The target was the sulfur carrier subunit of molybdopterin synthase from unclassified Betaproteobacteria, and the binder was a helical miniprotein of 90 residues.

Target sequence: MKVILRGTLTEGAPRQEFELPREGNMTREELLTSLSAQVPGLDRYLKAAARKGTPVAIMVVADGNWVHPGDSIRADAEVELCPPISGG

Starting binder: HSIKEIMALKLLKKIAPILAKFKKLAKEKEGSPEVKEAISDHGGYRKMFIAEVKEAREKGDKKAMAKNLRLIKDLREYALEDFKEIKAAN

The site on the target combined strands and loops. It offered nonpolar side chains, including V56, M59, V61, W66, P83, P84 and I85, along with the charged R6, R51 and E80. The binder faced it with helices 2 and 3.

All structures and binding effects described here were predicted by computation, and none was measured. Each round tested a binder mutation against the reference, meaning the best design so far, beginning with the starting binder.

## Round 1: Y45H

Y45H was predicted to be very harmful. On helix 2, Y45 had hydrogen-bonded to the backbone of target M59 and C82 and rested against both, as well as P83 and P84. With histidine, no reliable binding arrangement emerged. The smaller ring may have been unable to supply the same reach and packing.

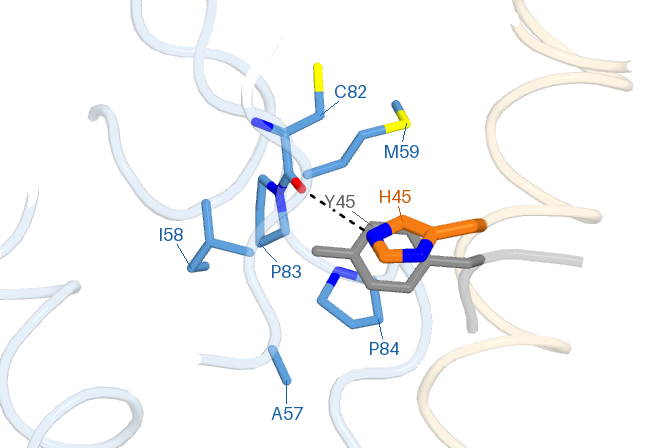
Y45H with target A57, I58, M59, C82, P83 and P84, showing the old side chain in gray, the new one in orange and target residues in blue. Throughout, dashed lines are the polar contacts of just the one model drawn; the text follows the consensus of the predictions, so the two can differ.

## Round 2: R76K

R76K was predicted to be harmless, but brought no gain and was not kept. Neither side chain at this helix 3 position consistently touched the target. A backbone hydrogen bond between binder G44 and target I85 disappeared at no apparent cost.

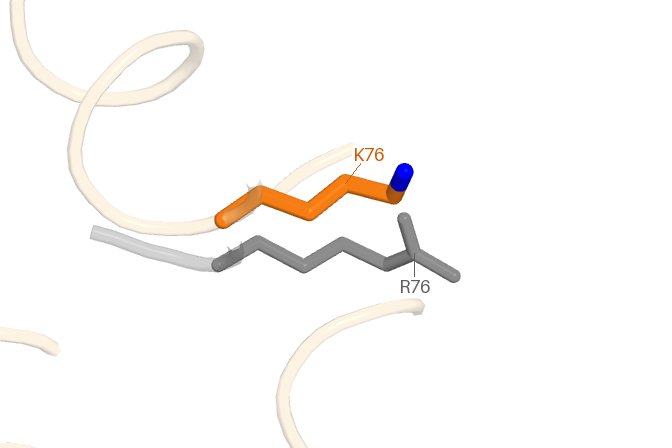
R76K, with no target residue near enough to draw.

## Round 3: E37Y

The prediction for E37Y was severe harm. E37, on helix 2, had formed a salt bridge with target R51, and the mutant could not be placed confidently. Losing the charge, adding a bulky ring, or both could have been responsible.

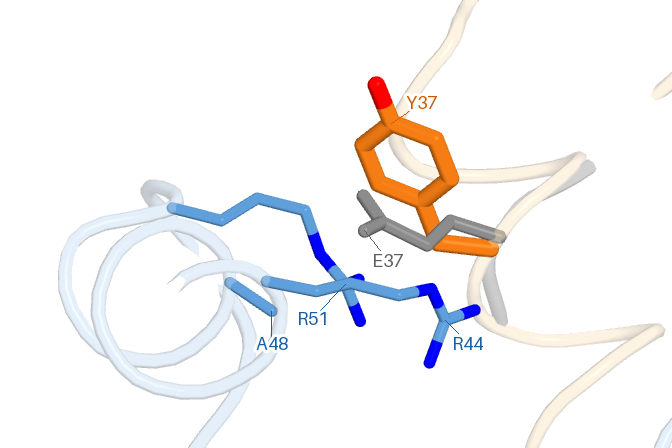
E37Y laid onto the earlier design's pose, with target R44, A48 and R51.

## Round 4: F49H

F49H was predicted to be strongly harmful. The phenylalanine on helix 2 had lain against target M59, whereas histidine left the binder's position uncertain. A polar ring was probably a poor partner for the greasy methionine.

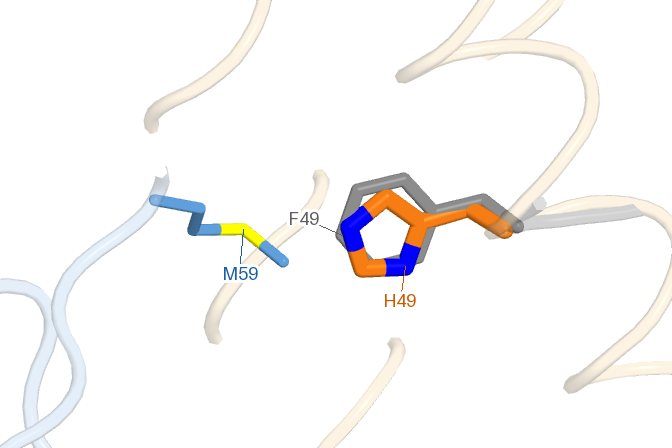
F49H beside target M59.

## Round 5: F49L

F49L also came out as very harmful in the prediction. Leucine kept the position nonpolar, yet it too gave no dependable complex. Taken together, the two mutations suggested that the contact with target M59 needed phenylalanine's size and shape as well as its hydrophobicity.

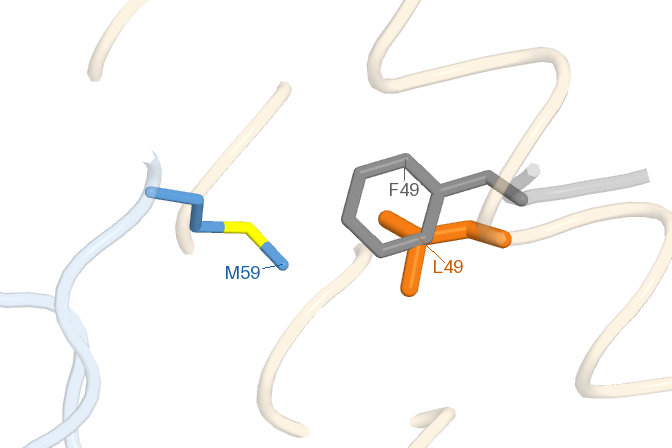
F49L beside target M59.

## Round 6: Y78T

Y78T was predicted to be harmful. From helix 3, tyrosine had covered target P55, V56 and W66, while threonine only grazed target H68. The binder shifted, gaining a salt bridge from its E37 to target K52 but losing, among other contacts, the packing of its Y45 against target C82. Threonine seemed too short to replace the ring.

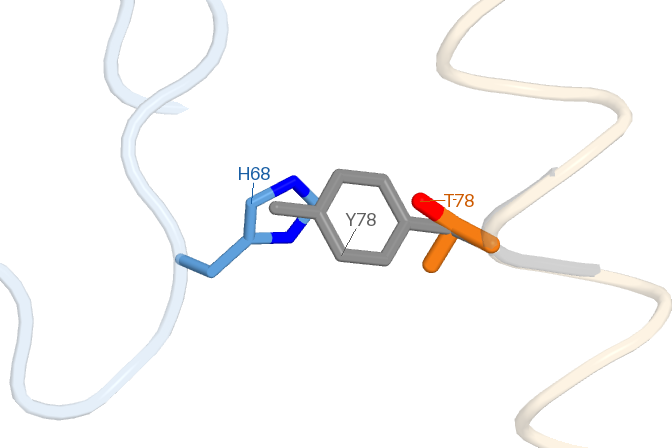
Y78T with target H68, the old binder laid onto the new pose.

## Round 7: E52D

E52D was predicted to be helpful, and the mutant became the reference. Both acids at this helix 2 position formed a salt bridge with target R6, but aspartate was one carbon shorter. Binder M48 gained packing against target R6 and C82, and binder H42 met target P55. Binder K67 no longer sat near the like-charged target R6, although binder Y78 lost touch with target V56. Shortening the bridge may have let the surrounding surfaces fit more closely.

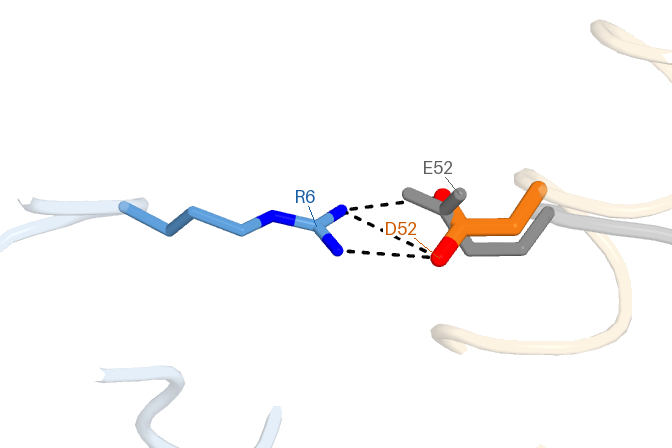
E52D beside target R6.

## Round 8: P33Q

Predicted to be neutral, P33Q was not carried forward. Neither proline nor glutamine at this helix 2 position made a lasting contact with the target.

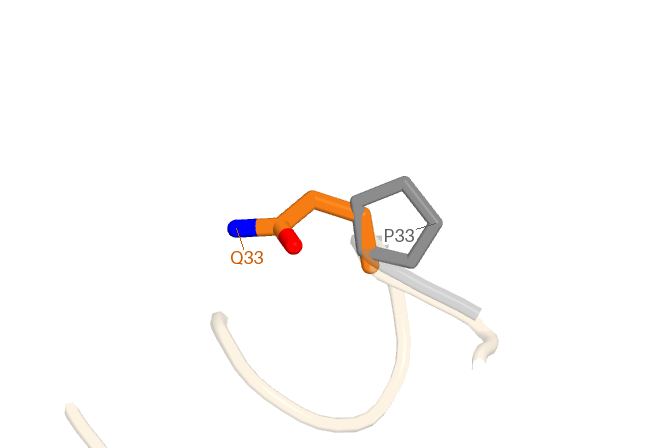
P33Q, with no target residue close enough to show.

## Round 9: H42I

H42I had a harmful predicted effect. The histidine on helix 2 had leaned on target P55, but isoleucine found no stable partner. Binder Y45 also lost its hydrogen bond to target C82 and its packing against C82 and P83, suggesting that H42 helped to seat the tyrosine one helical turn away.

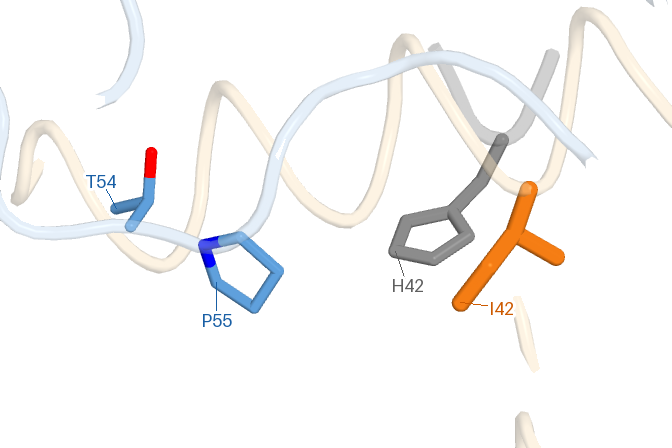
H42I with target T54 and P55.

## Round 10: A51M

A51M was predicted to make no real difference, so the reference stayed. Alanine on helix 2 had no regular target contact, and the longer methionine merely brushed target I85. Such a marginal contact apparently added little.

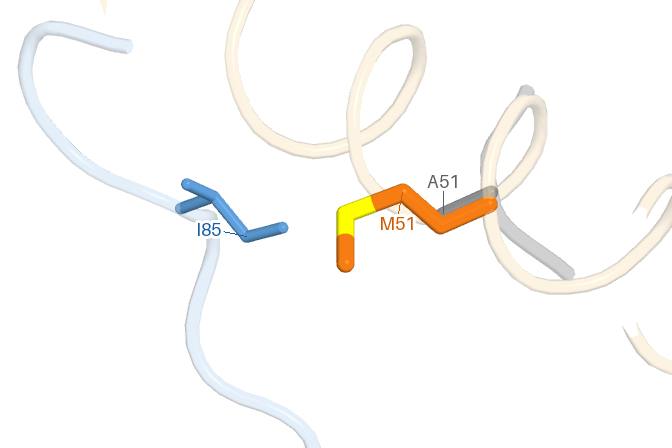
A51M beside target I85.

## Round 11: E81P

E81P was predicted to be highly harmful. E81 had touched target G53 in the reference, and the proline mutant had no trustworthy placement. Because proline lacks the backbone NH that a helix uses for hydrogen bonding, distortion of helix 3 was a likelier cause than the loss of that small contact.

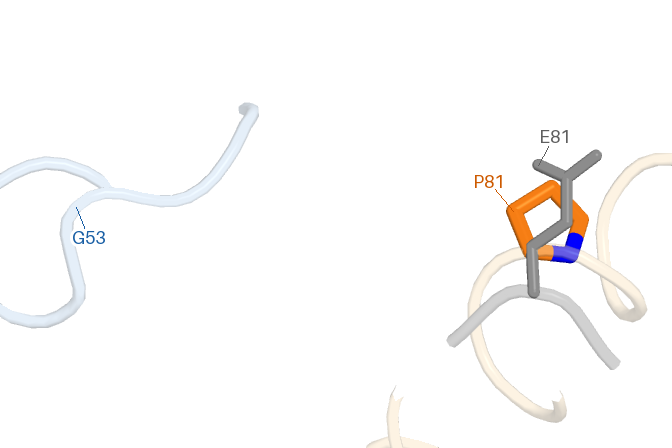
E81P beside target G53.

## Round 12: D74Q

D74Q was predicted to be very helpful, and it joined E52D in the new reference. Aspartate on helix 3 had simply rested against target W66. Glutamine preserved that packing and added a hydrogen bond to the W66 backbone. Its longer, neutral side chain plausibly reached the backbone more easily while removing a charge from beside the aromatic ring.

Elsewhere, binder H42 moved from target P55 to V56, binder Y45 gained a hydrogen bond to the V56 backbone, and binder D41 regained contact with target P84. The backbone bond from binder G44 to target I85 was lost, as was the packing of Y45 against target C82.

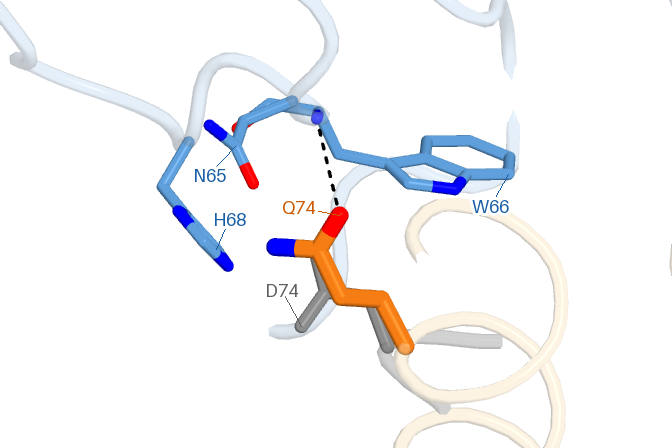
D74Q with target N65, W66 and H68.

## Round 13: Y45H

On the updated reference, Y45H was again predicted to be harmful, though less so than in round 1. Tyrosine had bonded to the backbone of target V56, M59 and C82. Histidine bonded to that of A57 and C82 and lay against A57, M59 and P84, but gave up packing with V56, W66 and P83. Binder M48 also lost target M59. New contacts from binder E34 and E37 evidently did not compensate.

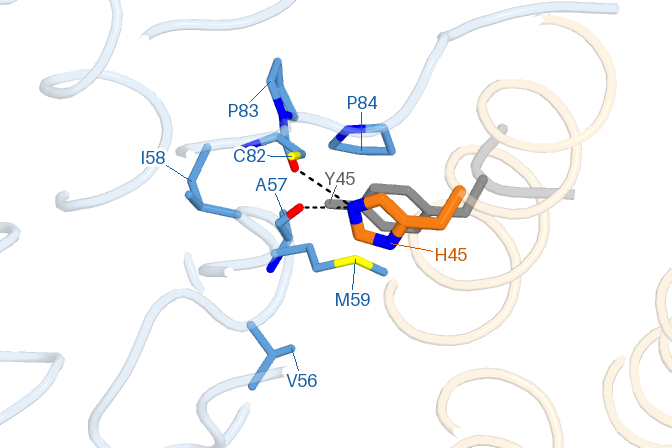
Y45H with target V56, A57, I58, M59, C82, P83 and P84.

## Round 14: I86L

I86L was harmless in the prediction, with no advantage over the reference. Neither isomer at this position near the end of helix 3 steadily engaged the target.

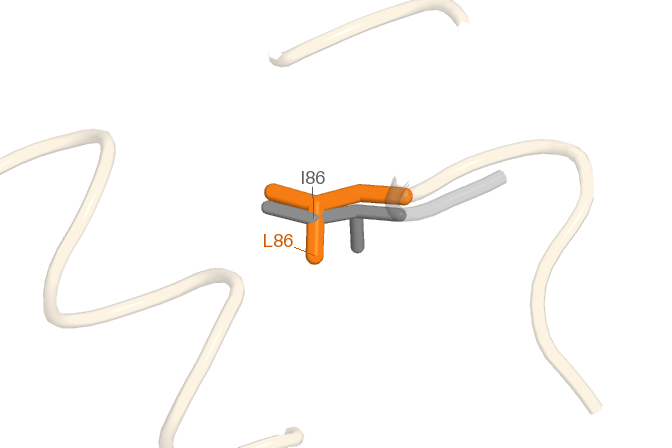
I86L, with no target residue within drawing range.

## Round 15: Y45Q

Severe harm was predicted for Y45Q. No convincing complex was obtained once the ring was gone. Glutamine could offer hydrogen bonds, but presumably not the broad, rigid surface that tyrosine had set against target V56, M59, W66, P83 and P84.

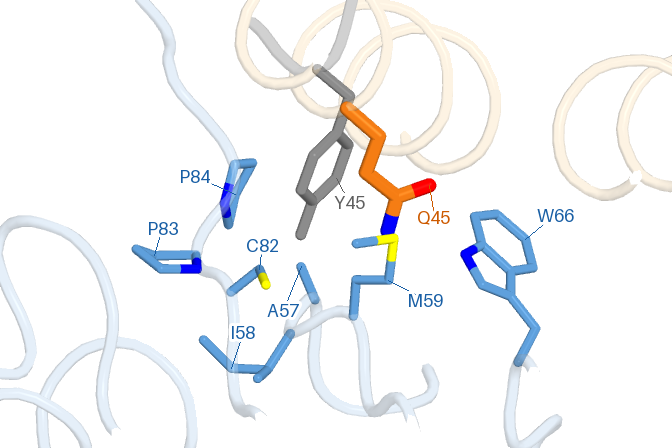
Y45Q with target A57, I58, M59, W66, C82, P83 and P84.

## Round 16: S32D

S32D left predicted binding about the same and was not adopted. This binder loop position had no persistent target contact before or after. Binder Y45 lost its hydrogen bond to target V56, which suggested that this particular bond was dispensable.

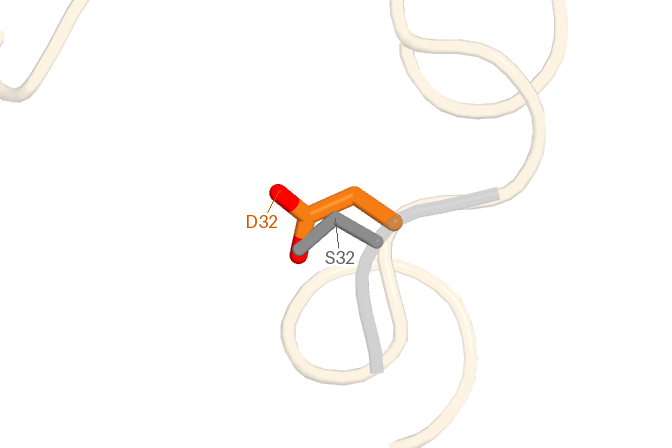
S32D, with no target residue near enough to appear.

## Round 17: H42I

Repeated with Q74 in place, H42I was predicted to be very harmful. Histidine had been touching target V56, and isoleucine again made no lasting contact. Binder Y45 lost both its bond and its packing with V56, and binder E37 lost its salt bridge to target R51. As in round 9, the damage appeared to spread to neighbouring contacts.

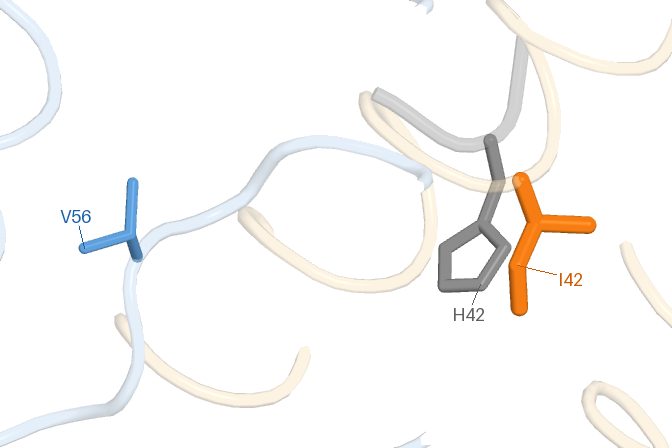
H42I beside target V56.

## Round 18: D52M

D52M was predicted to be strongly harmful. Methionine could not replace the salt bridge with target R6, and the binder's placement became unreliable. Since both glutamate and aspartate had supported a complex, negative charge probably mattered here.

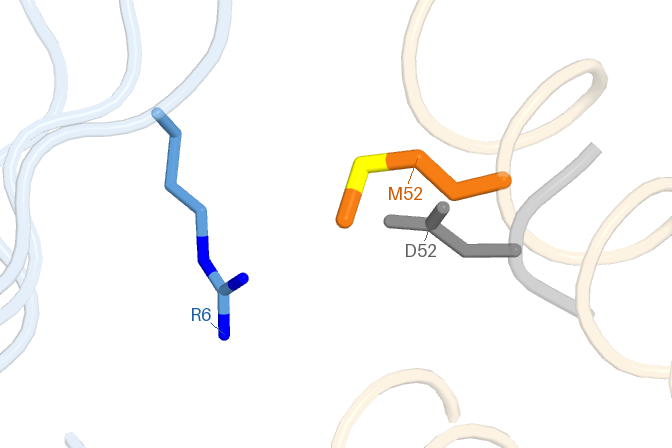
D52M beside target R6.

## Round 19: Q74Y

For Q74Y, the predicted effect was very harmful. Glutamine had both touched target W66 and bonded to its backbone, whereas tyrosine yielded no well-defined complex. The ring may have been too bulky for a space that had accepted aspartate and glutamine.

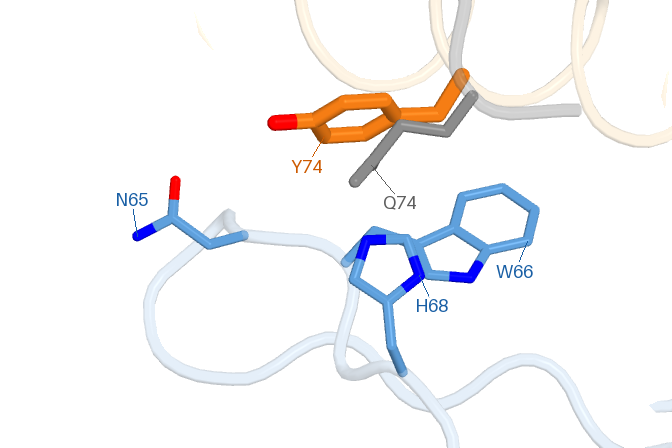
Q74Y with target N65, W66 and H68.

## The resulting design

The best design was E52D/D74Q, which had a confidently modelled interface and was predicted to bind far better than the starting binder.

Final sequence: HSIKEIMALKLLKKIAPILAKFKKLAKEKEGSPEVKEAISDHGGYRKMFIADVKEAREKGDKKAMAKNLRLIKQLREYALEDFKEIKAAN

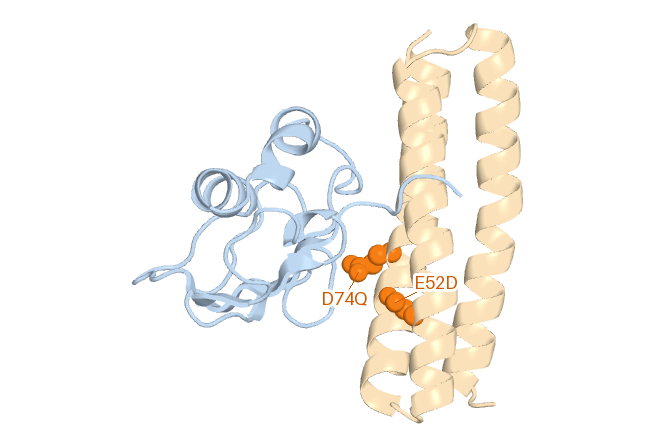
The whole final complex, with the target in pale blue, the binder in pale orange and the E52D/D74Q side chains as orange spheres.

## What this target wanted from a binder

On binder helix 2, the predictions favored tyrosine at 45 to combine broad packing with hydrogen bonds to the target backbone, phenylalanine at 49 against target M59, and histidine at 42 beside target V56. They also favored acids facing the target's arginines: glutamate at 37 for R51, and aspartate in preference to glutamate at 52 for R6.

On helix 3, they favored glutamine at 74 to reach the backbone of target W66, and a large ring at 78 against target P55, V56 and W66. Binder M48, L71 and L75 supplied further nonpolar packing, and K67 paired with target E80, but these positions were never varied.

The predictions argued against shrinking the interface aromatics, replacing H42 with isoleucine, removing the charge at 37 or 52, crowding position 74, or putting proline within helix 3. The mutations at binder positions 32, 33, 51, 76 and 86, which made little or no target contact, were predicted to be harmless but gained nothing.